User: How does a binder grip a surface where greasy leucines sit among positively charged lysine and arginine side chains? The target is a UPF0033 domain-containing protein from Alphaproteobacteria, and the binder is a nanobody.

Target: MIRPKLTALTMIMTADVELNLTGMKCPLPVLKARRQINQMAPRSVLKVTADDPAAPLDFEHFCHTGGHDLLSSTEQAGTFTFHIAKSPN

Starting nanobody: QVQLVETGGGLVQPGGSLKLSCAASGSLPDDVAMGWYRQAPGKQRELVATMYGGSPNISEDSVKGRFTISRDNAKNTVYLQMNSLKPEDTAVYYCNADVDDENDDEYWGQGTQVTVSS

Folding the sequences together gives this model.
């Protein structure tokens, strides 16, 4: 049994829950993400995909006010991907 | 408690039109985010259109130019006008209402079947 290369595995963020929020405009992406993360265990990871141009700022603010850790924020062809670790509390 | 009821689904030939209605029982705030999702057999539910604060958005590229969302606040009703229907539009269409409050209230309808076939 050959395991995947460690570098490939470590370059891919893992998530406990994934939300595809593309096609949604403010305030829907944050509303949907907040509802989901409130149901998640502390420190678990939510992956969000969105394409609202406001999403990077909105999710940075969401994480700051909610005490969540914005682990990554990336963009590809107008689609943003966020990995958010729920507050330990 | 709010209940959403979809109507207007049915069987239609390719190229035809349907208008879906989603009526809310109970009171919804004017700034509620309402939308239409669809789920075809064996596929994940996908967002089709949203309406927030009087601003419509058609979310699915394959339906842009063919589908229009509108809302009548006086009747607590949102509509999806579907024109130039294709067999690929066959799905159960669900209405959704998402309220920005401390309870994170979200409501879904039971769904209405749309079938586009000869």
């Amino acid at each position: 049994m050959i395991r995947p290369k460690l570098t490939a595995l470590t370059m891919i963020m893992t998530a406990d829950v994934e939300l595809n929020l593309t096609g949604m405009k403010c305030p829907l992406p944050v509303l949907k993400a907040r509802r989901q993360i409130n149901q998640m265990a502390p420190r678990s990871v939510l992956k969000v995909t969105a394409d609202d141009p406001a999403a990077p700022l909105d999710f940075e603010h969401f994480c700051h006010t909610g005490g969540h850790d914005l682990l990554s924020s990336t963009e590809q062809a107008g689609t943003f991907t966020f990995h958010i670790a729920k507050s330990p509390n | 408690q709010v209940q959403l009821v979809e109507t207007g689904g049915g069987l239609v030939q390719p190229g035809g039109s349907l208008k879906l209605s989603c009526a809310a029982s109970g009171s919804l705030p004017d700034d509620v985010a309402m939308g239409w999702y669809r789920q075809a057999p064996g596929k994940q539910r996908e967002l089709v259109a949203t309406m927030y604060g009087g601003s419509p958005n058609i979310s699915e590229d394959s339906v842009k130019g063919r589908f229009t969302i509108s809302r009548d606040n006086a009747k607590n009703t949102v509509y999806l006008q579907m024109n130039s229907l294709k067999p690929e539009d066959t799905a159960v269409y669900y209405c959704n209402a998402d309220v920005d409050d401390e309870n994170d209230d979200e409501y879904w309808g039971q769904g209405t079947q749309v079938t586009v076939s000869s």

Model: It has to cover hydrocarbon while leaving charges paired or in water. The target offers helical Leu28, Leu31, Lys32, Arg34 and Arg35, beside a loop bearing Gly23 and Met24. The nanobody meets the charges with an acidic CDR3 and the loop with CDR2 and framework residues. All structures and effects here come from computation, not measurement. Numbering is sequential along each chain, and mutations are always the binder's.

User: I need at least the starting affinity. Does Ser59 to Gly with Asp98 to Asn clear that bar?

Model: No, it is predicted to fall short. CDR2's Ser59 hydrogen-bonds to the target's Gly23 backbone, and CDR3's Asp98 forms salt bridges with target Lys32 and Arg35. The mutations remove a hydroxyl and a charge, and either could matter. The variant has no dependable placement, so its contacts are unknown.

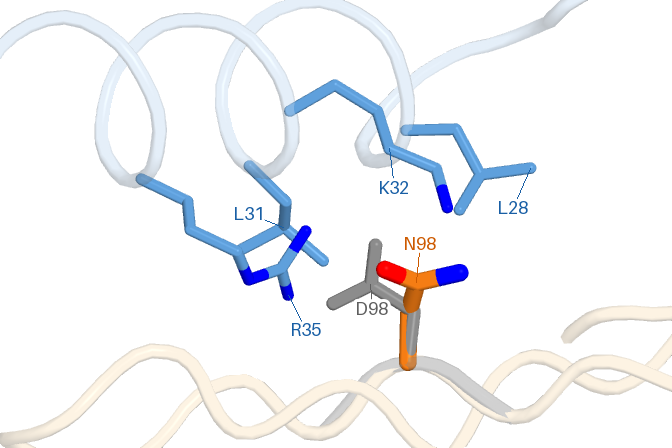
Asp98 to Asn near target Lys32 and Arg35, with old side chains gray, new ones orange and target residues blue. The close-ups each come from a single predicted structure, whose polar contacts are dashed; only those that persist from model to model count as bonds in the text.

User: What are Ala33 to Tyr, Asp104 to Gln and Asp105 to Tyr likely to do to binding?

Model: Likely diminish it. CDR1's Ala33 rests on target Leu28, where tyrosine may be too bulky. In CDR3, glutamine cannot keep Asp104's salt bridge to target Arg34, while Asp105 bonds to target Arg35 through backbone. No reliable complex emerges to separate these effects.

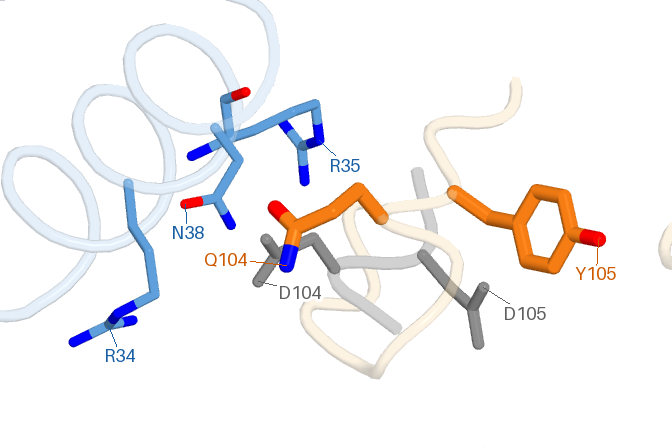
Asp104 to Gln and Asp105 to Tyr near target Arg34, Arg35 and Asn38.

User: Do Asp98 to Phe, Asp101 to Tyr and Asp105 to Arg cost affinity?

Model: Yes, a loss is predicted, with no settled pose. Asp101 only grazes target Arg34, but stripping three acids from CDR3 and adding arginine plausibly suits this positive helix poorly.

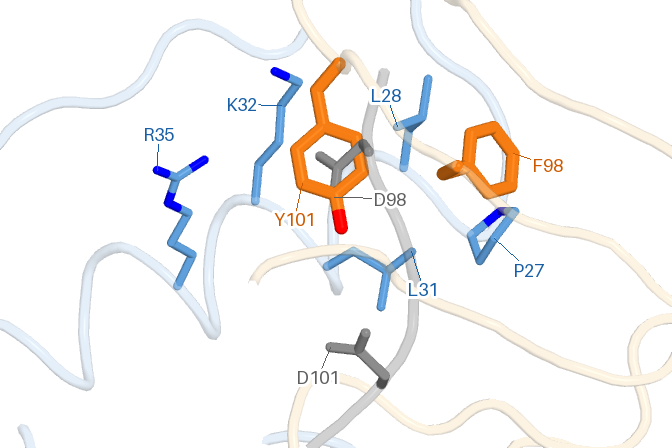
Asp98 to Phe and Asp101 to Tyr near target Leu31, Lys32 and Arg35.

User: With Ser59 to Tyr and Asp100 to Trp, does the binder become less sticky?

Model: Yes, less sticky in the model, and its placement is uncertain. CDR3's Asp100 lies against target Leu31 and pairs with Arg34. Large rings may fit badly there or against target Gly23.

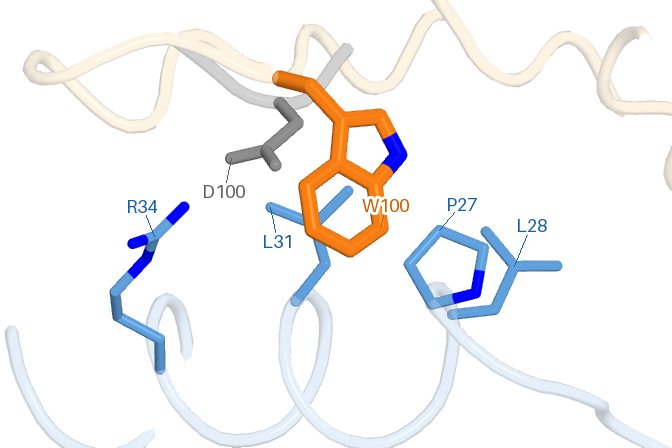
Asp100 to Trp near target Leu31 and Arg34.

User: Would Tyr52 to Phe, Asp98 to Tyr and Asp100 to Glu bind better or worse?

Model: Worse, by prediction, without a clear pose. Phenylalanine keeps the CDR2 ring that meets target Pro27, and glutamate keeps its charge, so I suspect Asp98's missing salt bridges.

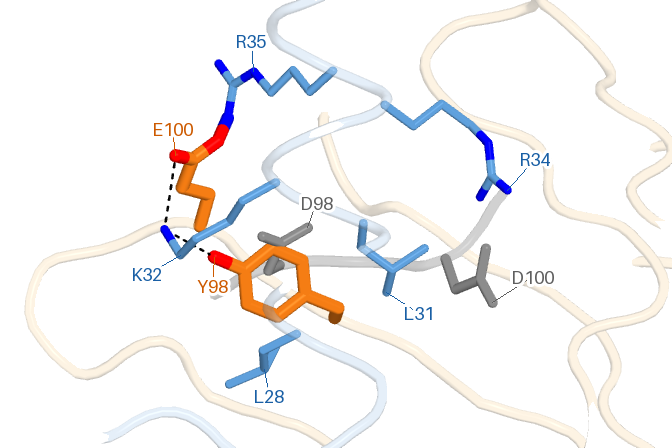
Asp98 to Tyr and Asp100 to Glu near target Lys32, Arg34 and Arg35.

User: Do Asn57 to Lys, Ser59 to Thr and Asp104 to Pro at least match the start?

Model: No, predicted binding is weaker and the pose unresolved. CDR2's Asn57 bonds to the target's Gly23 backbone and touches Lys25, which might repel another lysine. Proline also removes Asp104's charge and constrains CDR3.

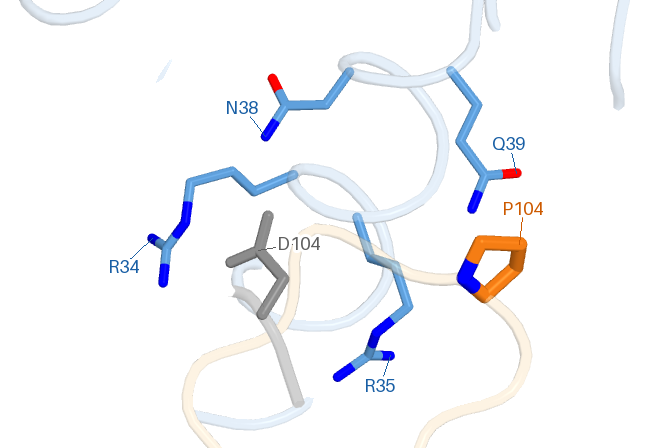
Asp104 to Pro near target Arg34, Arg35 and Asn38.

User: How are Ala33 to Pro, Asn57 to Phe and Ser59 to Ile likely to affect binding?

Model: They likely weaken it, and no convincing pose appears. Neither new CDR2 side chain can hydrogen-bond to target Gly23, and proline may distort CDR1 beside target Leu28.

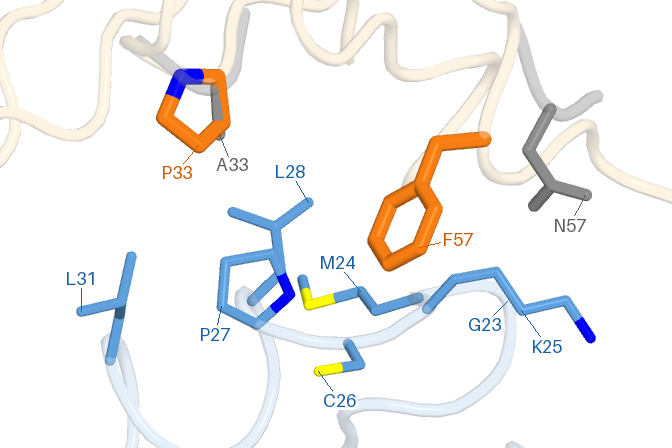
Asn57 to Phe and Ala33 to Pro near target Gly23, Lys25 and Leu28.

User: Is affinity lost with Asn57 to Pro, Asp105 to Gly and Glu106 to Asp?

Model: Yes, in the prediction, which leaves the pose doubtful. CDR3's Glu106 pairs with target Lys32 and Arg35, and the shorter aspartate may not reach. Proline and glycine could also reshape their loops.

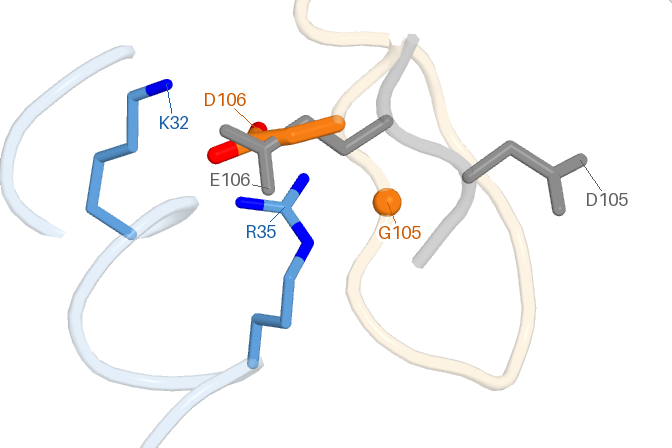
Glu106 to Asp and Asp105 to Gly near target Lys32 and Arg35.

User: Do Asp31 to Asn, Ser55 to Arg and Asn57 to Ala make it less sticky?

Model: No, it is predicted to become stickier, and this becomes the working design. Binder position 31 makes no lasting contact either way, and CDR2's Arg55 just brushes target Cys26. Ala57 gives up the bond to target Gly23 and nestles against Met24, a suitable partner for a methyl group.

The binder shifts: Tyr52 reaches target Leu28 and Val99's backbone bonds to target Arg35, while Ser59 loses its hydrogen bond and Glu106 its bridge to target Lys32. No single mutation can take the credit.

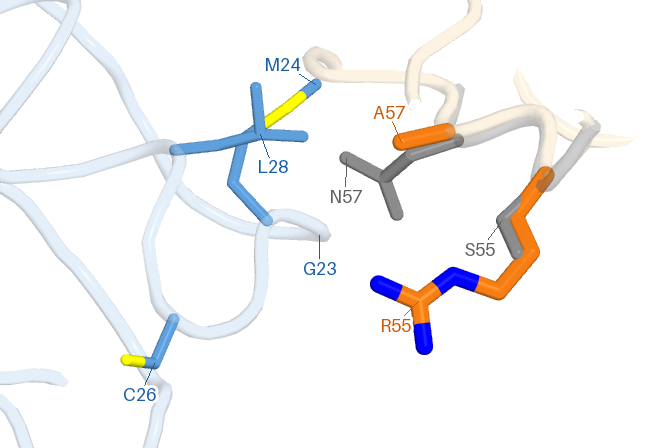
Asn57 to Ala and Ser55 to Arg near target Gly23, Met24 and Cys26.

User: Would Tyr52 to Ser with Ile58 to Thr bind better or worse than the working design?

Model: Much worse, by prediction, with no stable placement. Tyr52 covers target Pro27 and Leu28, whereas Ile58 hardly meets target Thr22. Losing the ring's nonpolar surface seems the likelier cause.

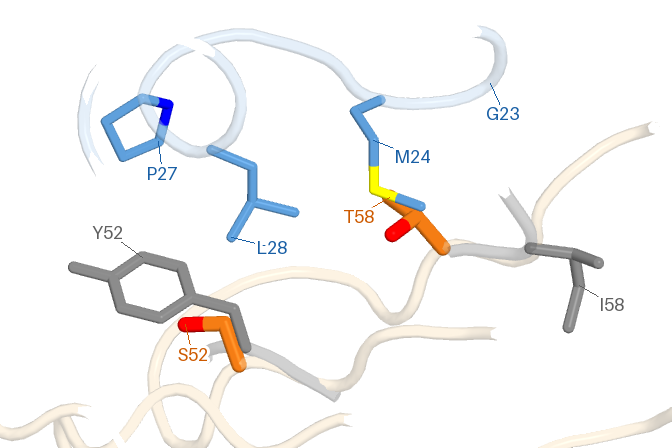
Tyr52 to Ser and Ile58 to Thr near target Pro27 and Leu28.

User: Do Ala33 to Ile, Asp100 to Val and Asp104 to Gly keep up with the working design?

Model: Yes, they are predicted to surpass it, and they carry forward. Ile33 presses on target Leu28 and Lys32, which alanine only skimmed. Asp100 was touching target Leu31 without its earlier salt bridge, so nonpolar valine plausibly suits that contact better. Gly104 surrenders bridges to target Arg34 and Arg35 and a bond to Asn38.

The pose moves again, bringing Tyr52 onto target Leu31 and restoring Ser59's bond, though binder Asn96 loses its bond to target Lys32. Better packing may outweigh the polar losses.

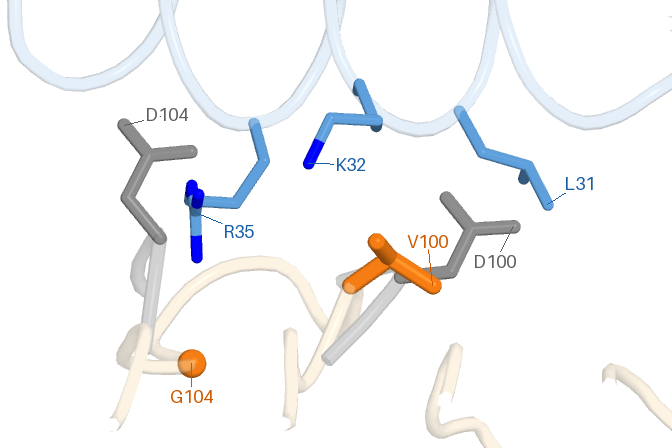
Asp100 to Val and Asp104 to Gly near target Leu31, Lys32 and Arg35.

User: What is the likely effect of Thr50 to Ala, Gly104 to Asp and Glu106 to Leu?

Model: Likely a steep drop in binding, with no credible pose. Alanine offers target Leu28 less surface than CDR2's Thr50. Glu106 again bridges target Lys32 and Arg35 in the working design, which leucine cannot do, and restoring Asp104 does not rescue the variant.

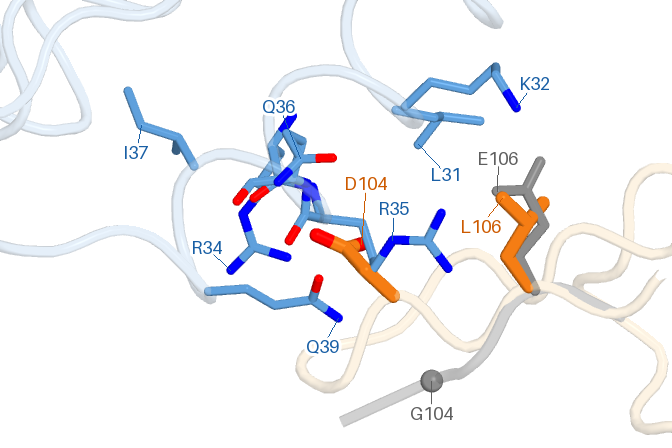
Gly104 to Asp and Glu106 to Leu near target Lys32, Arg35 and Gln39.

User: Does the binder lose affinity with Ile33 to Gly, Ser59 to His and Asp98 to Glu?

Model: Yes, heavily in the model, and the pose is indeterminate. Glycine removes the packing on target Leu28 and Lys32, histidine may crowd target Gly23, and glutamate's extra length could misplace the charge.

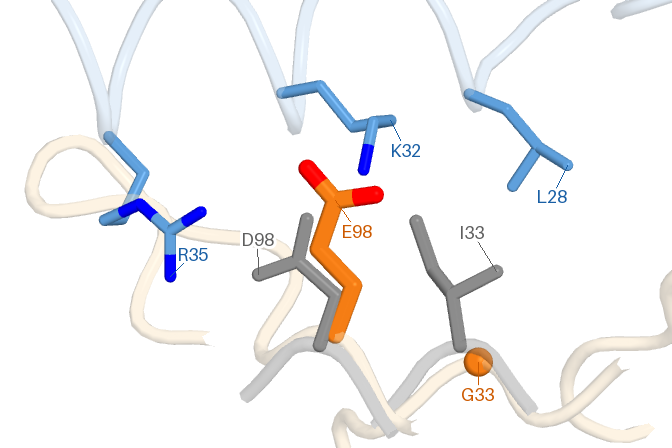
Asp98 to Glu and Ile33 to Gly near target Leu28, Lys32 and Arg35.

User: Is it less sticky with Val99 to Ala and Glu106 to Pro?

Model: Yes, far less by prediction, with no trustworthy pose. Val99 bonds to target Arg35 through backbone, which alanine retains, so suspicion falls on proline erasing Glu106's salt bridges.

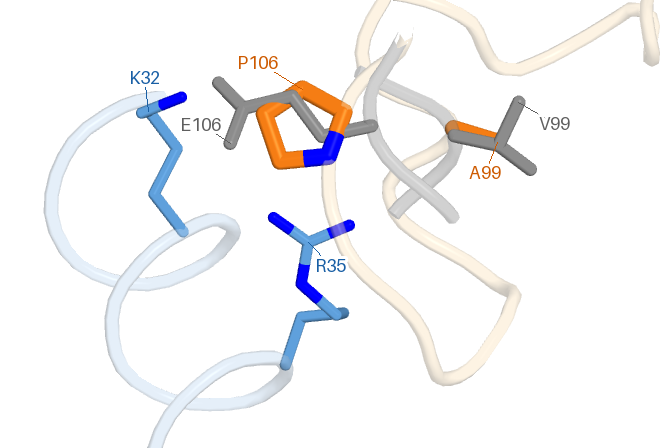
Glu106 to Pro and Val99 to Ala near target Lys32 and Arg35.

User: Is binding better or worse with Ile33 to Leu, Asp98 to Tyr and Val99 to Ala?

Model: Far worse, as computed, and the placement is unclear. Leucine stays nonpolar beside target Leu28, but tyrosine cannot replace Asp98's charge pairing, which is the more obvious loss.

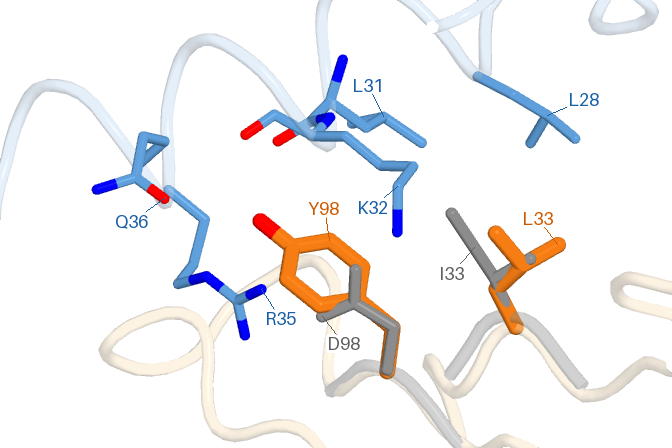
Asp98 to Tyr and Ile33 to Leu near target Leu28, Lys32 and Arg35.

User: Do Thr50 to Ser, Asp101 to Gly and Gly104 to Lys meet the working design's standard?

Model: No, they are predicted to fall far short, without a firm pose. Serine lacks a methyl group to offer target Leu28. Positions 101 and 104 only skirt target Arg35, but losing an acid and adding lysine nearby may be unfavorable.

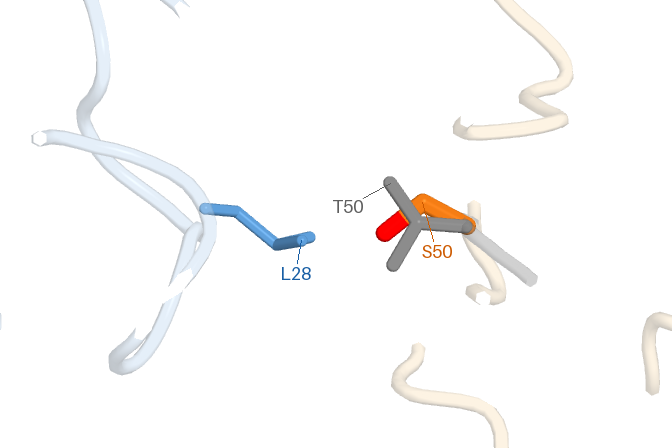
Thr50 to Ser near target Leu28.

User: What should Val100 to Leu, Gly104 to Lys and Glu106 to Arg do to binding?

Model: Likely diminish it sharply, leaving the pose uncertain. Leucine could still cover target Leu31, but two new positive charges, one replacing Glu106, probably repel target Lys32 and Arg35.

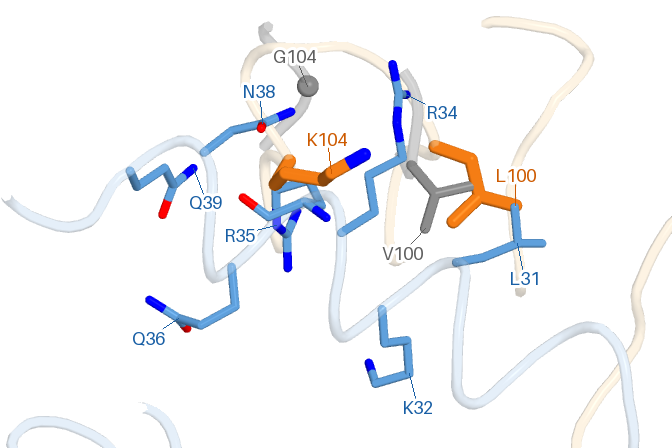
Val100 to Leu and Gly104 to Lys near target Leu31, Lys32 and Arg35.

User: Does affinity fall with Asp101 to Gln, Gly104 to Glu and Glu106 to Trp?

Model: Yes, greatly in the prediction, with no reliable pose. Tryptophan abolishes Glu106's salt bridges, and an acid at position 104 apparently cannot compensate.

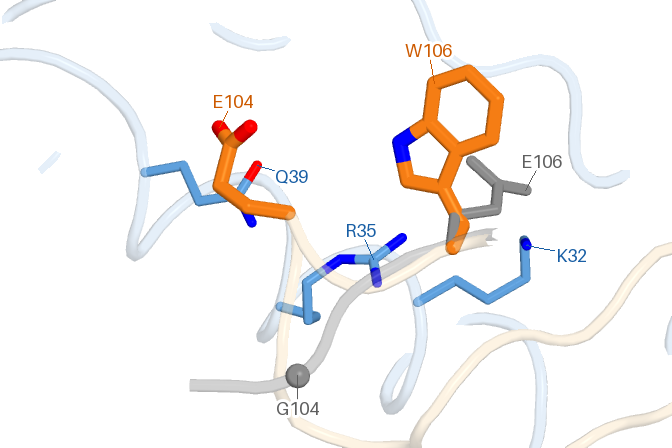
Glu106 to Trp and Gly104 to Glu near target Lys32, Arg35 and Gln39.

User: With Val99 to Phe and Asp105 to Tyr, does the binder become less sticky?

Model: No, it is predicted to be stickier, and both mutations are kept. Phe99 loses valine's backbone bond and only brushes target Arg35. Tyr105 grazes target Arg35, as aspartate did, and also Gln39. Val100 gains packing on target Lys32, but these small changes do not fully explain the improvement.

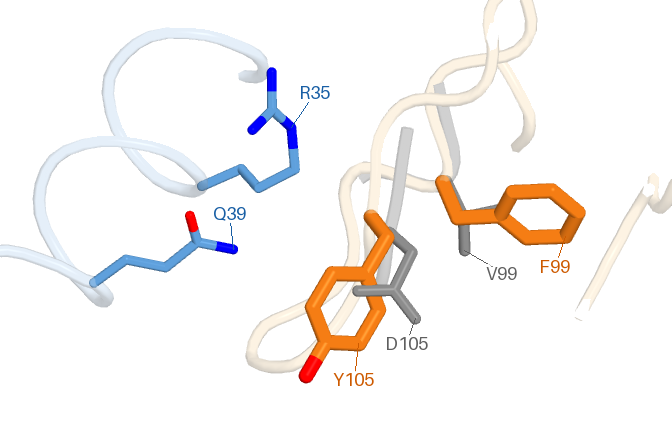
Asp105 to Tyr and Val99 to Phe near target Arg35 and Gln39.

User: Which design is best overall, and what does this target want?

Model: That last working design, which has a confidently modelled interface and far better predicted binding than the start.

Final nanobody: QVQLVETGGGLVQPGGSLKLSCAASGSLPDNVIMGWYRQAPGKQRELVATMYGGRPAISEDSVKGRFTISRDNAKNTVYLQMNSLKPEDTAVYYCNADFVDENGYEYWGQGTQVTVSS

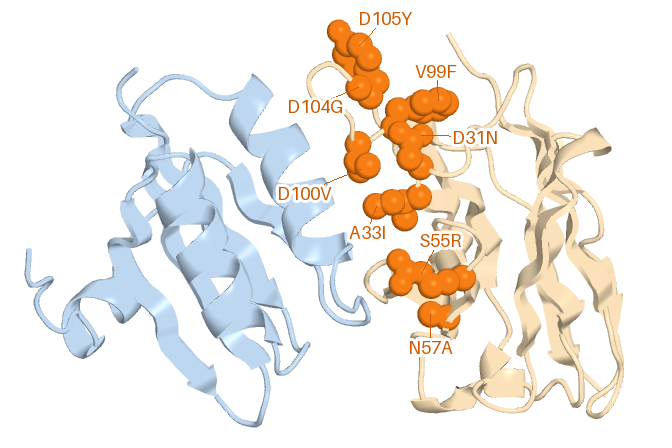
The final complex, with the target pale blue, the binder pale orange and side chains that differ from the start as orange spheres.

The predictions favor nonpolar cover for target Leu28, Leu31 and the hydrocarbon stem of Lys32, supplied by binder Ile33, Thr50, Tyr52 and Val100. Alongside, they favor the acids Asp98 and Glu106, each pairing with target Lys32 and Arg35. At the target's loop, binder Leu47 lies against Gly23 and Met24, and small, polar Ser59 bonds to Gly23. Binder Gly104 adds a backbone bond to target Gln39.

They disfavor replacing Asp98 or Glu106, shrinking the side chains that cover the leucines, enlarging Ser59 and adding positive charge to CDR3. The acids at 100, 104 and 105 appear dispensable in the right combinations. Every step combines mutations, so these preferences for individual positions remain inferences.